# Designing a nanobody against a BrnT family toxin

The target was a BrnT family toxin from Spirochaetaceae.

Target sequence: MIFEWDEKKNEINKSRHHISFEDARYVFADPFAVTRVDYNEEEPRWQIMGHIGTELLVLAVYAMRNRNGEEVIRIISARKATS

Starting nanobody, numbered sequentially along the chain: QVQLVESGGGLVQAGGSLRLSCAASGRISSDDQLGWFRQAQGKEREFVATIIWGGGPTYYTNSVKGRFTISRDDATNTVYLQMNSLKPEDTAIYYCAARRGLRLRGFDDPEDIDYWGQGTQVTVSS

Predicted structure:
């Protein structure tokens, strides 16, 4: 599986939410992460909520792409999840 | 092609410690996940712990948190499971597992594992 993102959006996300997309992709390593469909888009988007490390709970928004027969996860945003 | 060989299992008294080793042969990339599952007699194979090869967070099933530590040695392509404060309910065959890259399906799903070791028995007596 391949990850991609817009680098300008990654810099904004680091500035605004203090999470890089490089680190946010680790939420996909959390075996206990949960996913759901995002309702408010013309193109399908998904949300994943999971941990990075012991204390950082992250909500990331992503889209799925297919490039030359390979699945690609496009990270759109990521932020700390509030309780 | 990755081959996984476990070692370090055995018989130990409750409260004891064991360290399992999993030697990986072949090419391992930084986003690959390696980890451990276990299967007690009459039960389904269950996730224990995972580590991302290139570094980053580790994850554990709740029943082993604080007692087990997963680690790796890049120089020897080896993943370790340090098991402390062992309990009889930890008795199982322990399997090394690996998969290519980070994926949407959790590492806890055995159907999404690409490579398995043959297993090593851990028996904890009371």
């Amino acid at each position: 599986m391949i990850f991609e993102w817009d680098e300008k959006k990654n810099e904004i996300n680091k500035s605004r939410h203090h999470i890089s997309f490089e680190d946010a992709r680790y939420v996909f390593a959390d075996p206990f992460a949960v996913t759901r469909v995002d309702y408010n888009e013309e193109e399908p988007r998904w949300q994943i909520m999971g941990h990075i490390g012991t204390e950082l709970l992250v909500l990331a928004v992503y889209a799925m792409r297919n490039r030359n027969g390979e699945e690609v996860i496009r990270i759109i945003s990521a932020r700390k999840a509030t309780s | 092609q990755v081959q996984l060989v476990e070692s370090g299992g055995g018989l130990v008294q409750a409260g004891g410690s064991l360290r399992l080793s999993c030697a990986a042969s072949g090419r391992i990339s930084s986003d690959d996940q390696l980890g451990w599952f276990r299967q007690a007699q009459g039960k389904e194979r269950e996730f224990v712990a995972t580590i991302i090869w290139g570094g980053g967070p580790t994850y554990y099933t709740n029943s082993v948190k604080g007692r087990f530590t997963i680690s790796r040695d890049d120089a020897t392509n080896t993943v370790y499971l340090q098991m402390n404060s062992l309990k009889p309910e930890d008795t199982a065959i322990y399997y090394c597992a690996a998969r290519r890259g980070l994926r949407l399906r959790g590492f806890d799903d055995p159907e999404d594992i690409d490579y398995w070791g043959q297993g090593t028995q851990v028996t904890v007596s009371s």

All structures and binding outcomes described here came from computational prediction, not from measurement.

## Design 1: L104Q

Binder L104, in CDR3, lay against target M1, F28, Y62, M64 and I73. With glutamine in its place, the design came out ahead in the prediction and became the template. Q104 contacted target W46 and Y62 and hydrogen-bonded to the latter. Its amide probably suited the tyrosine hydroxyl, a partner that leucine cannot engage.

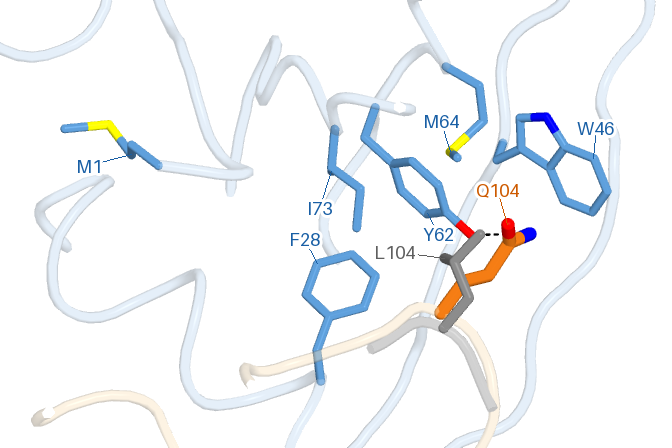
L104Q among target M1, F28, W46, Y62, M64 and I73, with the old side chain gray, the new one orange and target residues blue. Here and below, any dashes link polar atoms that lie close in one sampled model; the text follows the consensus of the predictions, so the two can differ.

## Design 2: I52T + P57I + R103F

In the binder's CDR2, I52 touched target Y26 and A29, and P57 touched target Y26 and I52; in CDR3, R103 only grazed target F28. The design ranked far worse than the template. No reliable binding arrangement emerged, and the loss could not be assigned to any one replacement.

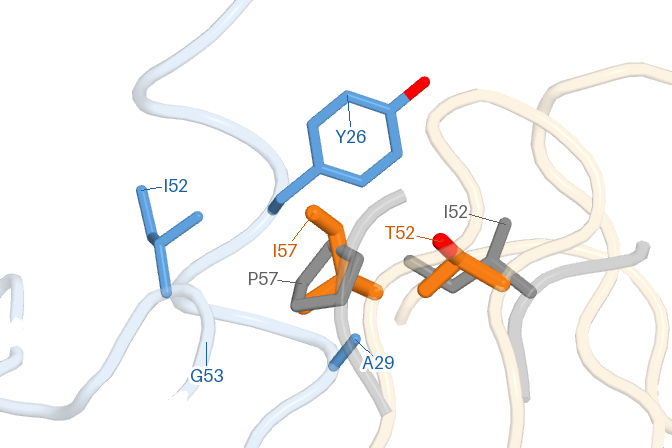
P57I and I52T beside target Y26, A29, I52 and G53.

## Design 3: Y59R

Binder Y59, in CDR2, rested against target A29, D30, P31 and H51 and hydrogen-bonded to the backbone of Y26 and H51. The arginine variant was predicted to bind far worse and could not be placed with confidence. A flexible, charged chain was presumably a poor substitute for a flat ring bearing a hydroxyl.

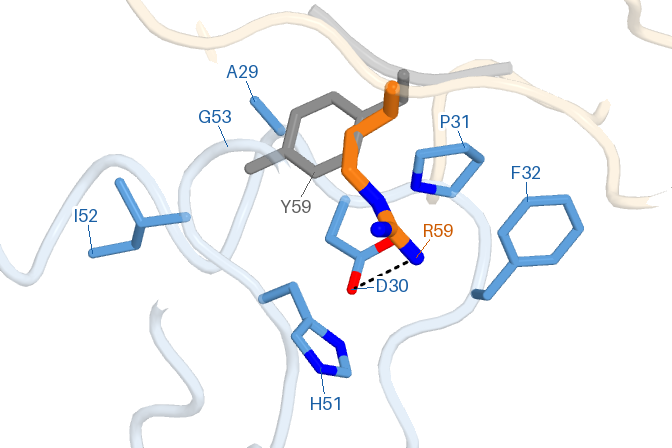
Y59R near target A29, D30, P31, F32, H51, I52 and G53.

## Design 4: R103P

Binder R103 had only marginal contact with target F28. With proline there, the design fell far behind in the prediction, and its position on the target became uncertain. So small a contact did not explain the loss, although proline may have distorted the CDR3 backbone.

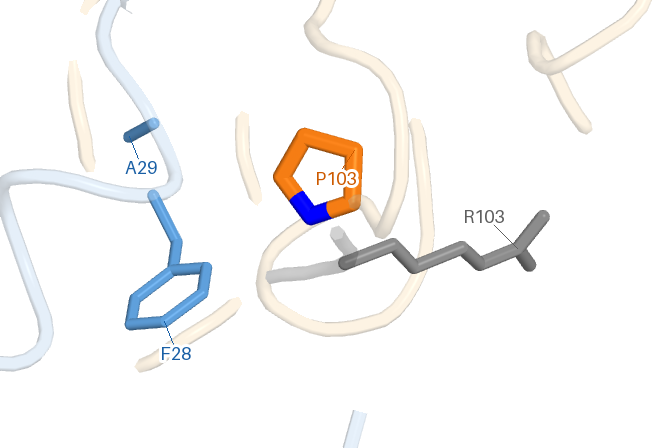
R103P near target F28 and A29.

## Design 5: Y59L

Leucine replaced the binder tyrosine that spanned target A29 to P31 and H51. The result was far inferior by the score, with no dependable model of the complex. Leucine kept hydrophobic character but, like arginine, lacked the ring and hydroxyl, suggesting that this site needed more than a nonpolar side chain.

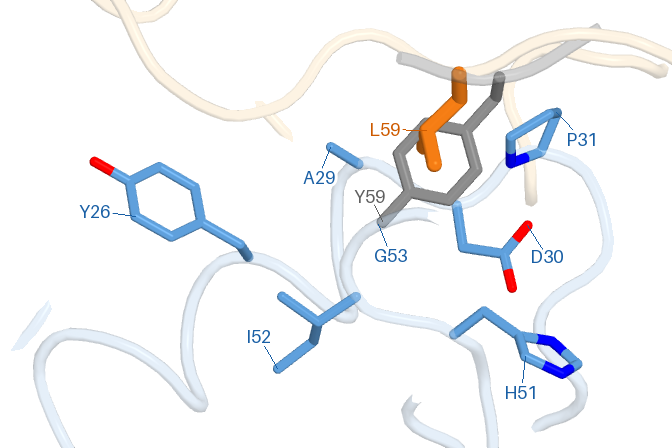
Y59L among target Y26, A29, D30, P31, H51, I52 and G53.

## Design 6: P57Y

Binder P57 sat against target Y26 and I52. The modelled interface improved with tyrosine, and this design became the template. Y57 kept both contacts and reached target G53, while binder T50 gained contact with target P31 and binder L102 with target F28. The larger ring probably covered more surface and helped neighbouring residues settle.

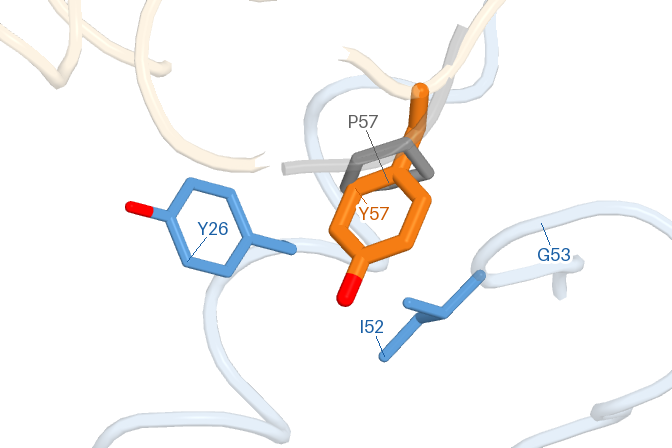
P57Y beside target Y26, I52 and G53.

## Design 7: Y57L + R103H + D108S

In the template, Y57 touched target Y26, I52 and G53, R103 touched target M1, and D108 in CDR3 touched target P31. The triple replacement ranked worse. L57 no longer reached G53, H103 only brushed F28, and binder Q104 lost target W46. New hydrogen bonds, from S108 to the P31 backbone and from binder D31 to target Y26, apparently did not compensate.

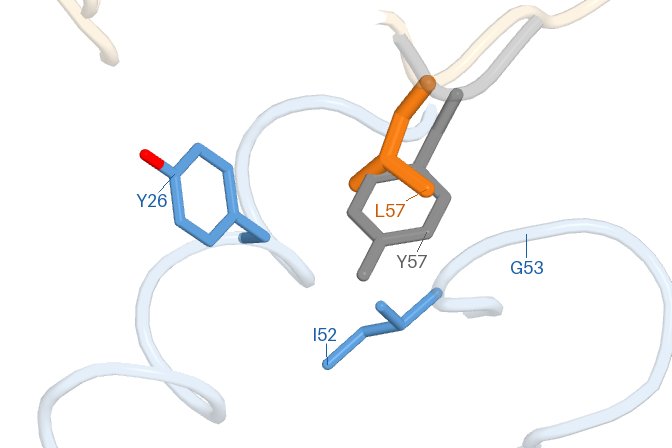
Y57L beside target Y26, I52 and G53.

## Design 8: G106S

Binder G106, in CDR3, scarcely met target P31. Serine put the design behind the template in the prediction. S106 lay against P31 and hydrogen-bonded to its backbone, but binder Q104 again lost target W46. The local gain may have come with an unfavorable shift in the loop.

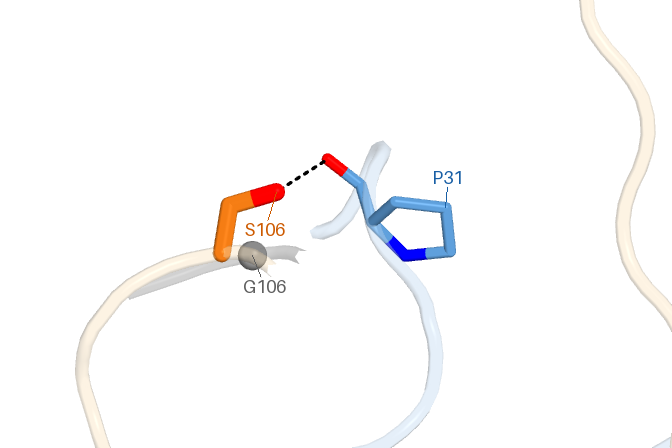
G106S next to target P31.

## Design 9: Q104L

This replacement restored the starting leucine where binder Q104 touched target W46 and hydrogen-bonded to Y62. Predicted binding was far worse. L104 returned to target M1, F28, M64 and I73, and binder D31 gained a hydrogen bond to target Y26. However, binder Q33 lost its bond to the target A29 backbone, and the T50 and L102 contacts gained in Design 6 disappeared. Glutamine thus seemed to help seat the wider interface.

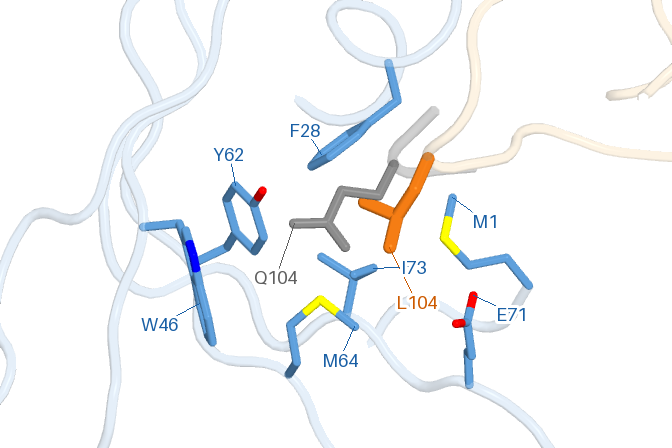
Q104L among target M1, F28, W46, Y62, M64, E71 and I73.

## Design 10: G54F

Binder G54, in CDR2, lay at the fringe of target Y26. The modelled interface deteriorated sharply with phenylalanine. The ring made hardly more contact than glycine, and although binder D31 bonded to target Y26, binder Q104 lost target W46. The loop may have needed glycine's backbone freedom.

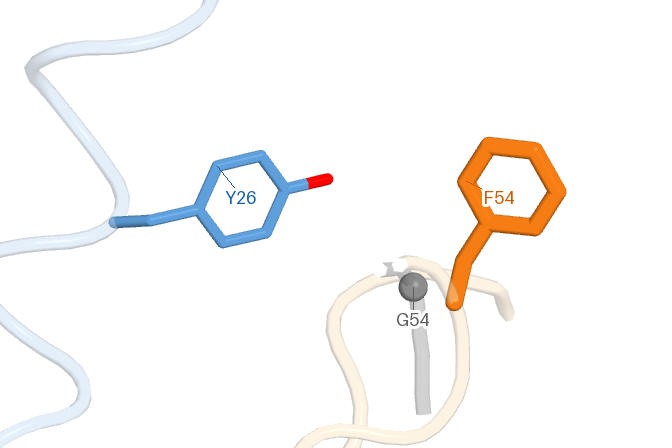
G54F near target Y26.

## Design 11: I52L + G106S + D108N

Binder I52 touched target Y26 and A29, while G106 skimmed target P31 and D108 rested against it. The combination was superior by the score and became the template. L52 kept the same partners, and S106 and N108 each touched P31 and hydrogen-bonded to its backbone. This time Q104 retained target W46. Since G106S alone had ranked worse, the gain probably depended on one or both accompanying replacements.

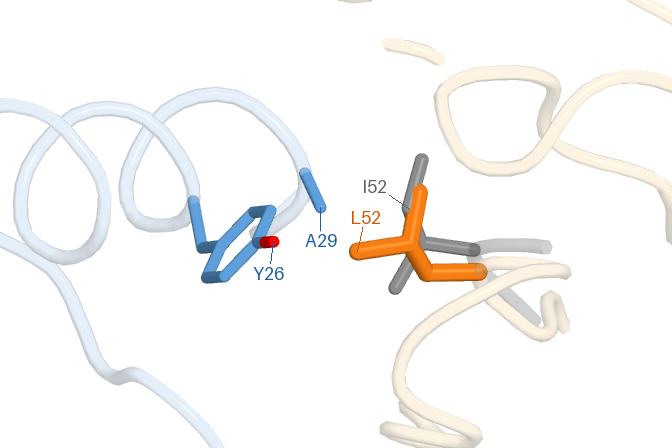
I52L beside target Y26 and A29.

## Design 12: S106D

Binder S106 touched target P31 and hydrogen-bonded to its backbone. The aspartate variant ranked far worse. D106 kept the contact but not the bond, binder Y59 lost a bond it now made to the target G53 backbone, and Q104 lost target W46. A charged carboxylate cannot donate a hydrogen bond to a carbonyl, and nearby target D30 may have repelled it.

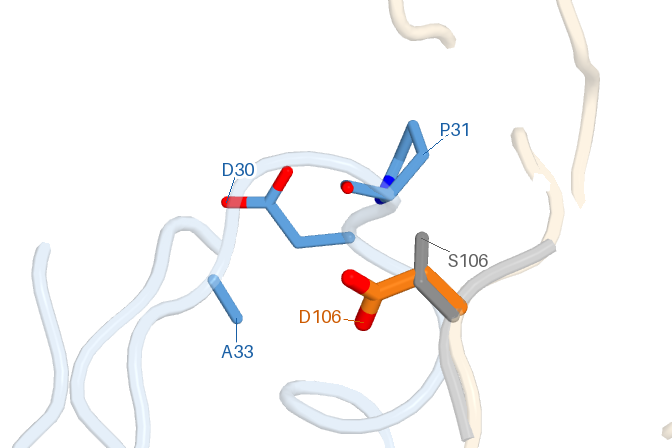
S106D near target D30, P31 and A33.

## Design 13: D31N + Y59G + R99H

Binder D31, in CDR1, formed a salt bridge with target R25. Binder Y59 covered target A29 to P31 and H51, bonding to the backbone of H51 and G53, and R99 in CDR3 grazed target F28. The design came out far behind in the prediction, without a trustworthy placement. Removing Y59 was a plausible cause given Designs 3 and 5, but the other replacements may have contributed.

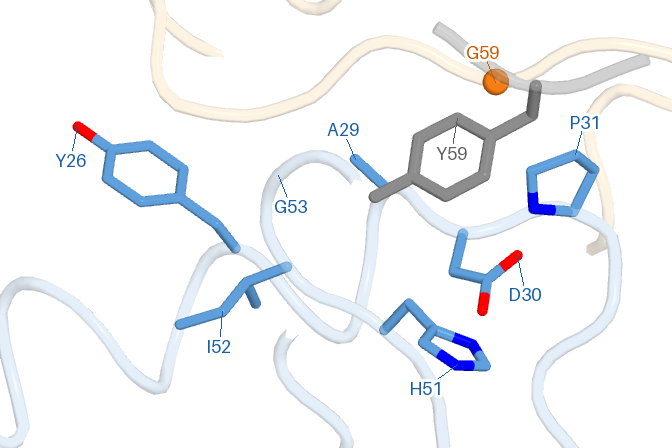
Y59G among target Y26, A29, D30, P31, H51, I52 and G53.

## Design 14: R103V

Binder R103 leaned on target M1. With valine, the design was predicted to bind far worse. V103 only skirted target F28, binder Y59 lost its bond to target G53, and Q104 lost target W46. Valine, like proline, is short and restricts the backbone, so either may have disturbed the shape of CDR3.

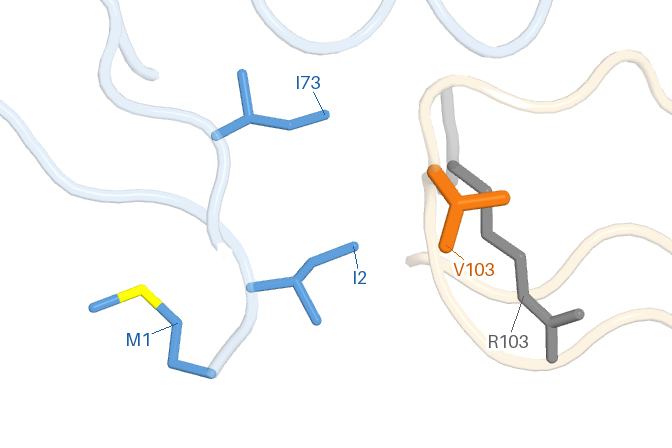
R103V near target M1, I2 and I73.

## Design 15: L52F

Binder L52 lay against target Y26 and A29. The phenylalanine variant ranked about the same, and the template was kept. F52 touched the same two residues, suggesting that the site accepted extra hydrophobic bulk without benefiting from it.

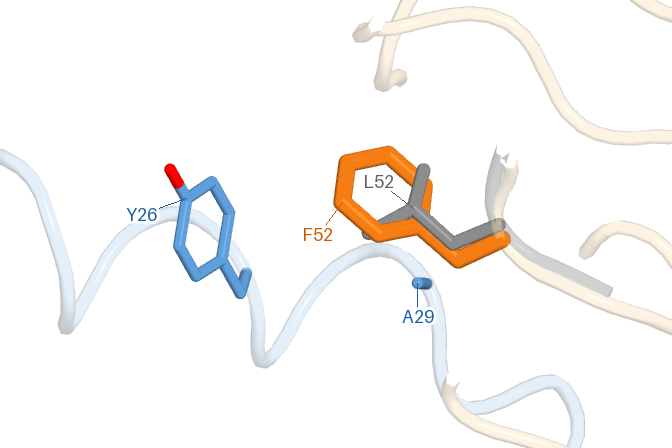
L52F beside target Y26 and A29.

## Design 16: D31E + R103Y + S106L

Binder D31 paired with target R25, R103 touched target M1, and S106 bonded to the target P31 backbone. The modelled interface deteriorated greatly. E31 kept the salt bridge and Y103 the M1 contact, while L106 touched target F28, P31 and A33 but made no hydrogen bond. Losing that bond and the contact of binder Q104 with target W46 may have mattered, though no replacement was isolated.

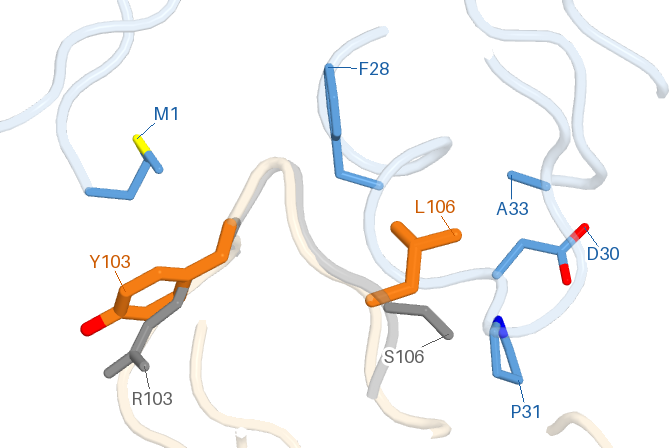
S106L and R103Y near target M1, F28, D30, P31 and A33.

## What the target asks of a binder

Design 11 was the best overall. It carried I52L + P57Y + L104Q + G106S + D108N and ranked far better than the start, with a confidently predicted interface.

Final sequence: QVQLVESGGGLVQAGGSLRLSCAASGRISSDDQLGWFRQAQGKEREFVATILWGGGYTYYTNSVKGRFTISRDDATNTVYLQMNSLKPEDTAIYYCAARRGLRQRSFNDPEDIDYWGQGTQVTVSS

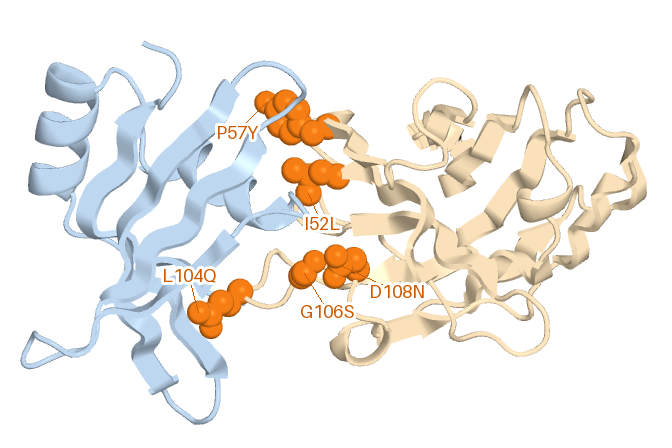
The final complex, with the target pale blue, the binder pale orange and side chains that differ from the start shown as orange spheres.

The predictions favored tyrosines at binder positions 57 and 59, covering target Y26, A29 to P31 and H51 to G53, with leucine or phenylalanine at 52. In CDR3 they favored arginine at 103 and glutamine at 104, bonded to target Y62 and touching W46. Serine at 106 and asparagine at 108, neutral partners for the target P31 backbone, were favored as a set with L52.

The best model also retained binder D31 against target R25, Q33 bonded to target A29, F47 against target P31 and F32, and L102 against the target helix at R25 to A29, although none of these was varied alone.

The predictions argued against replacing binder Y59, and against phenylalanine at 54, proline or valine at 103, leucine at 104 and aspartate at 106. New local contacts did not pay off in any design where binder Q104 lost touch with target W46.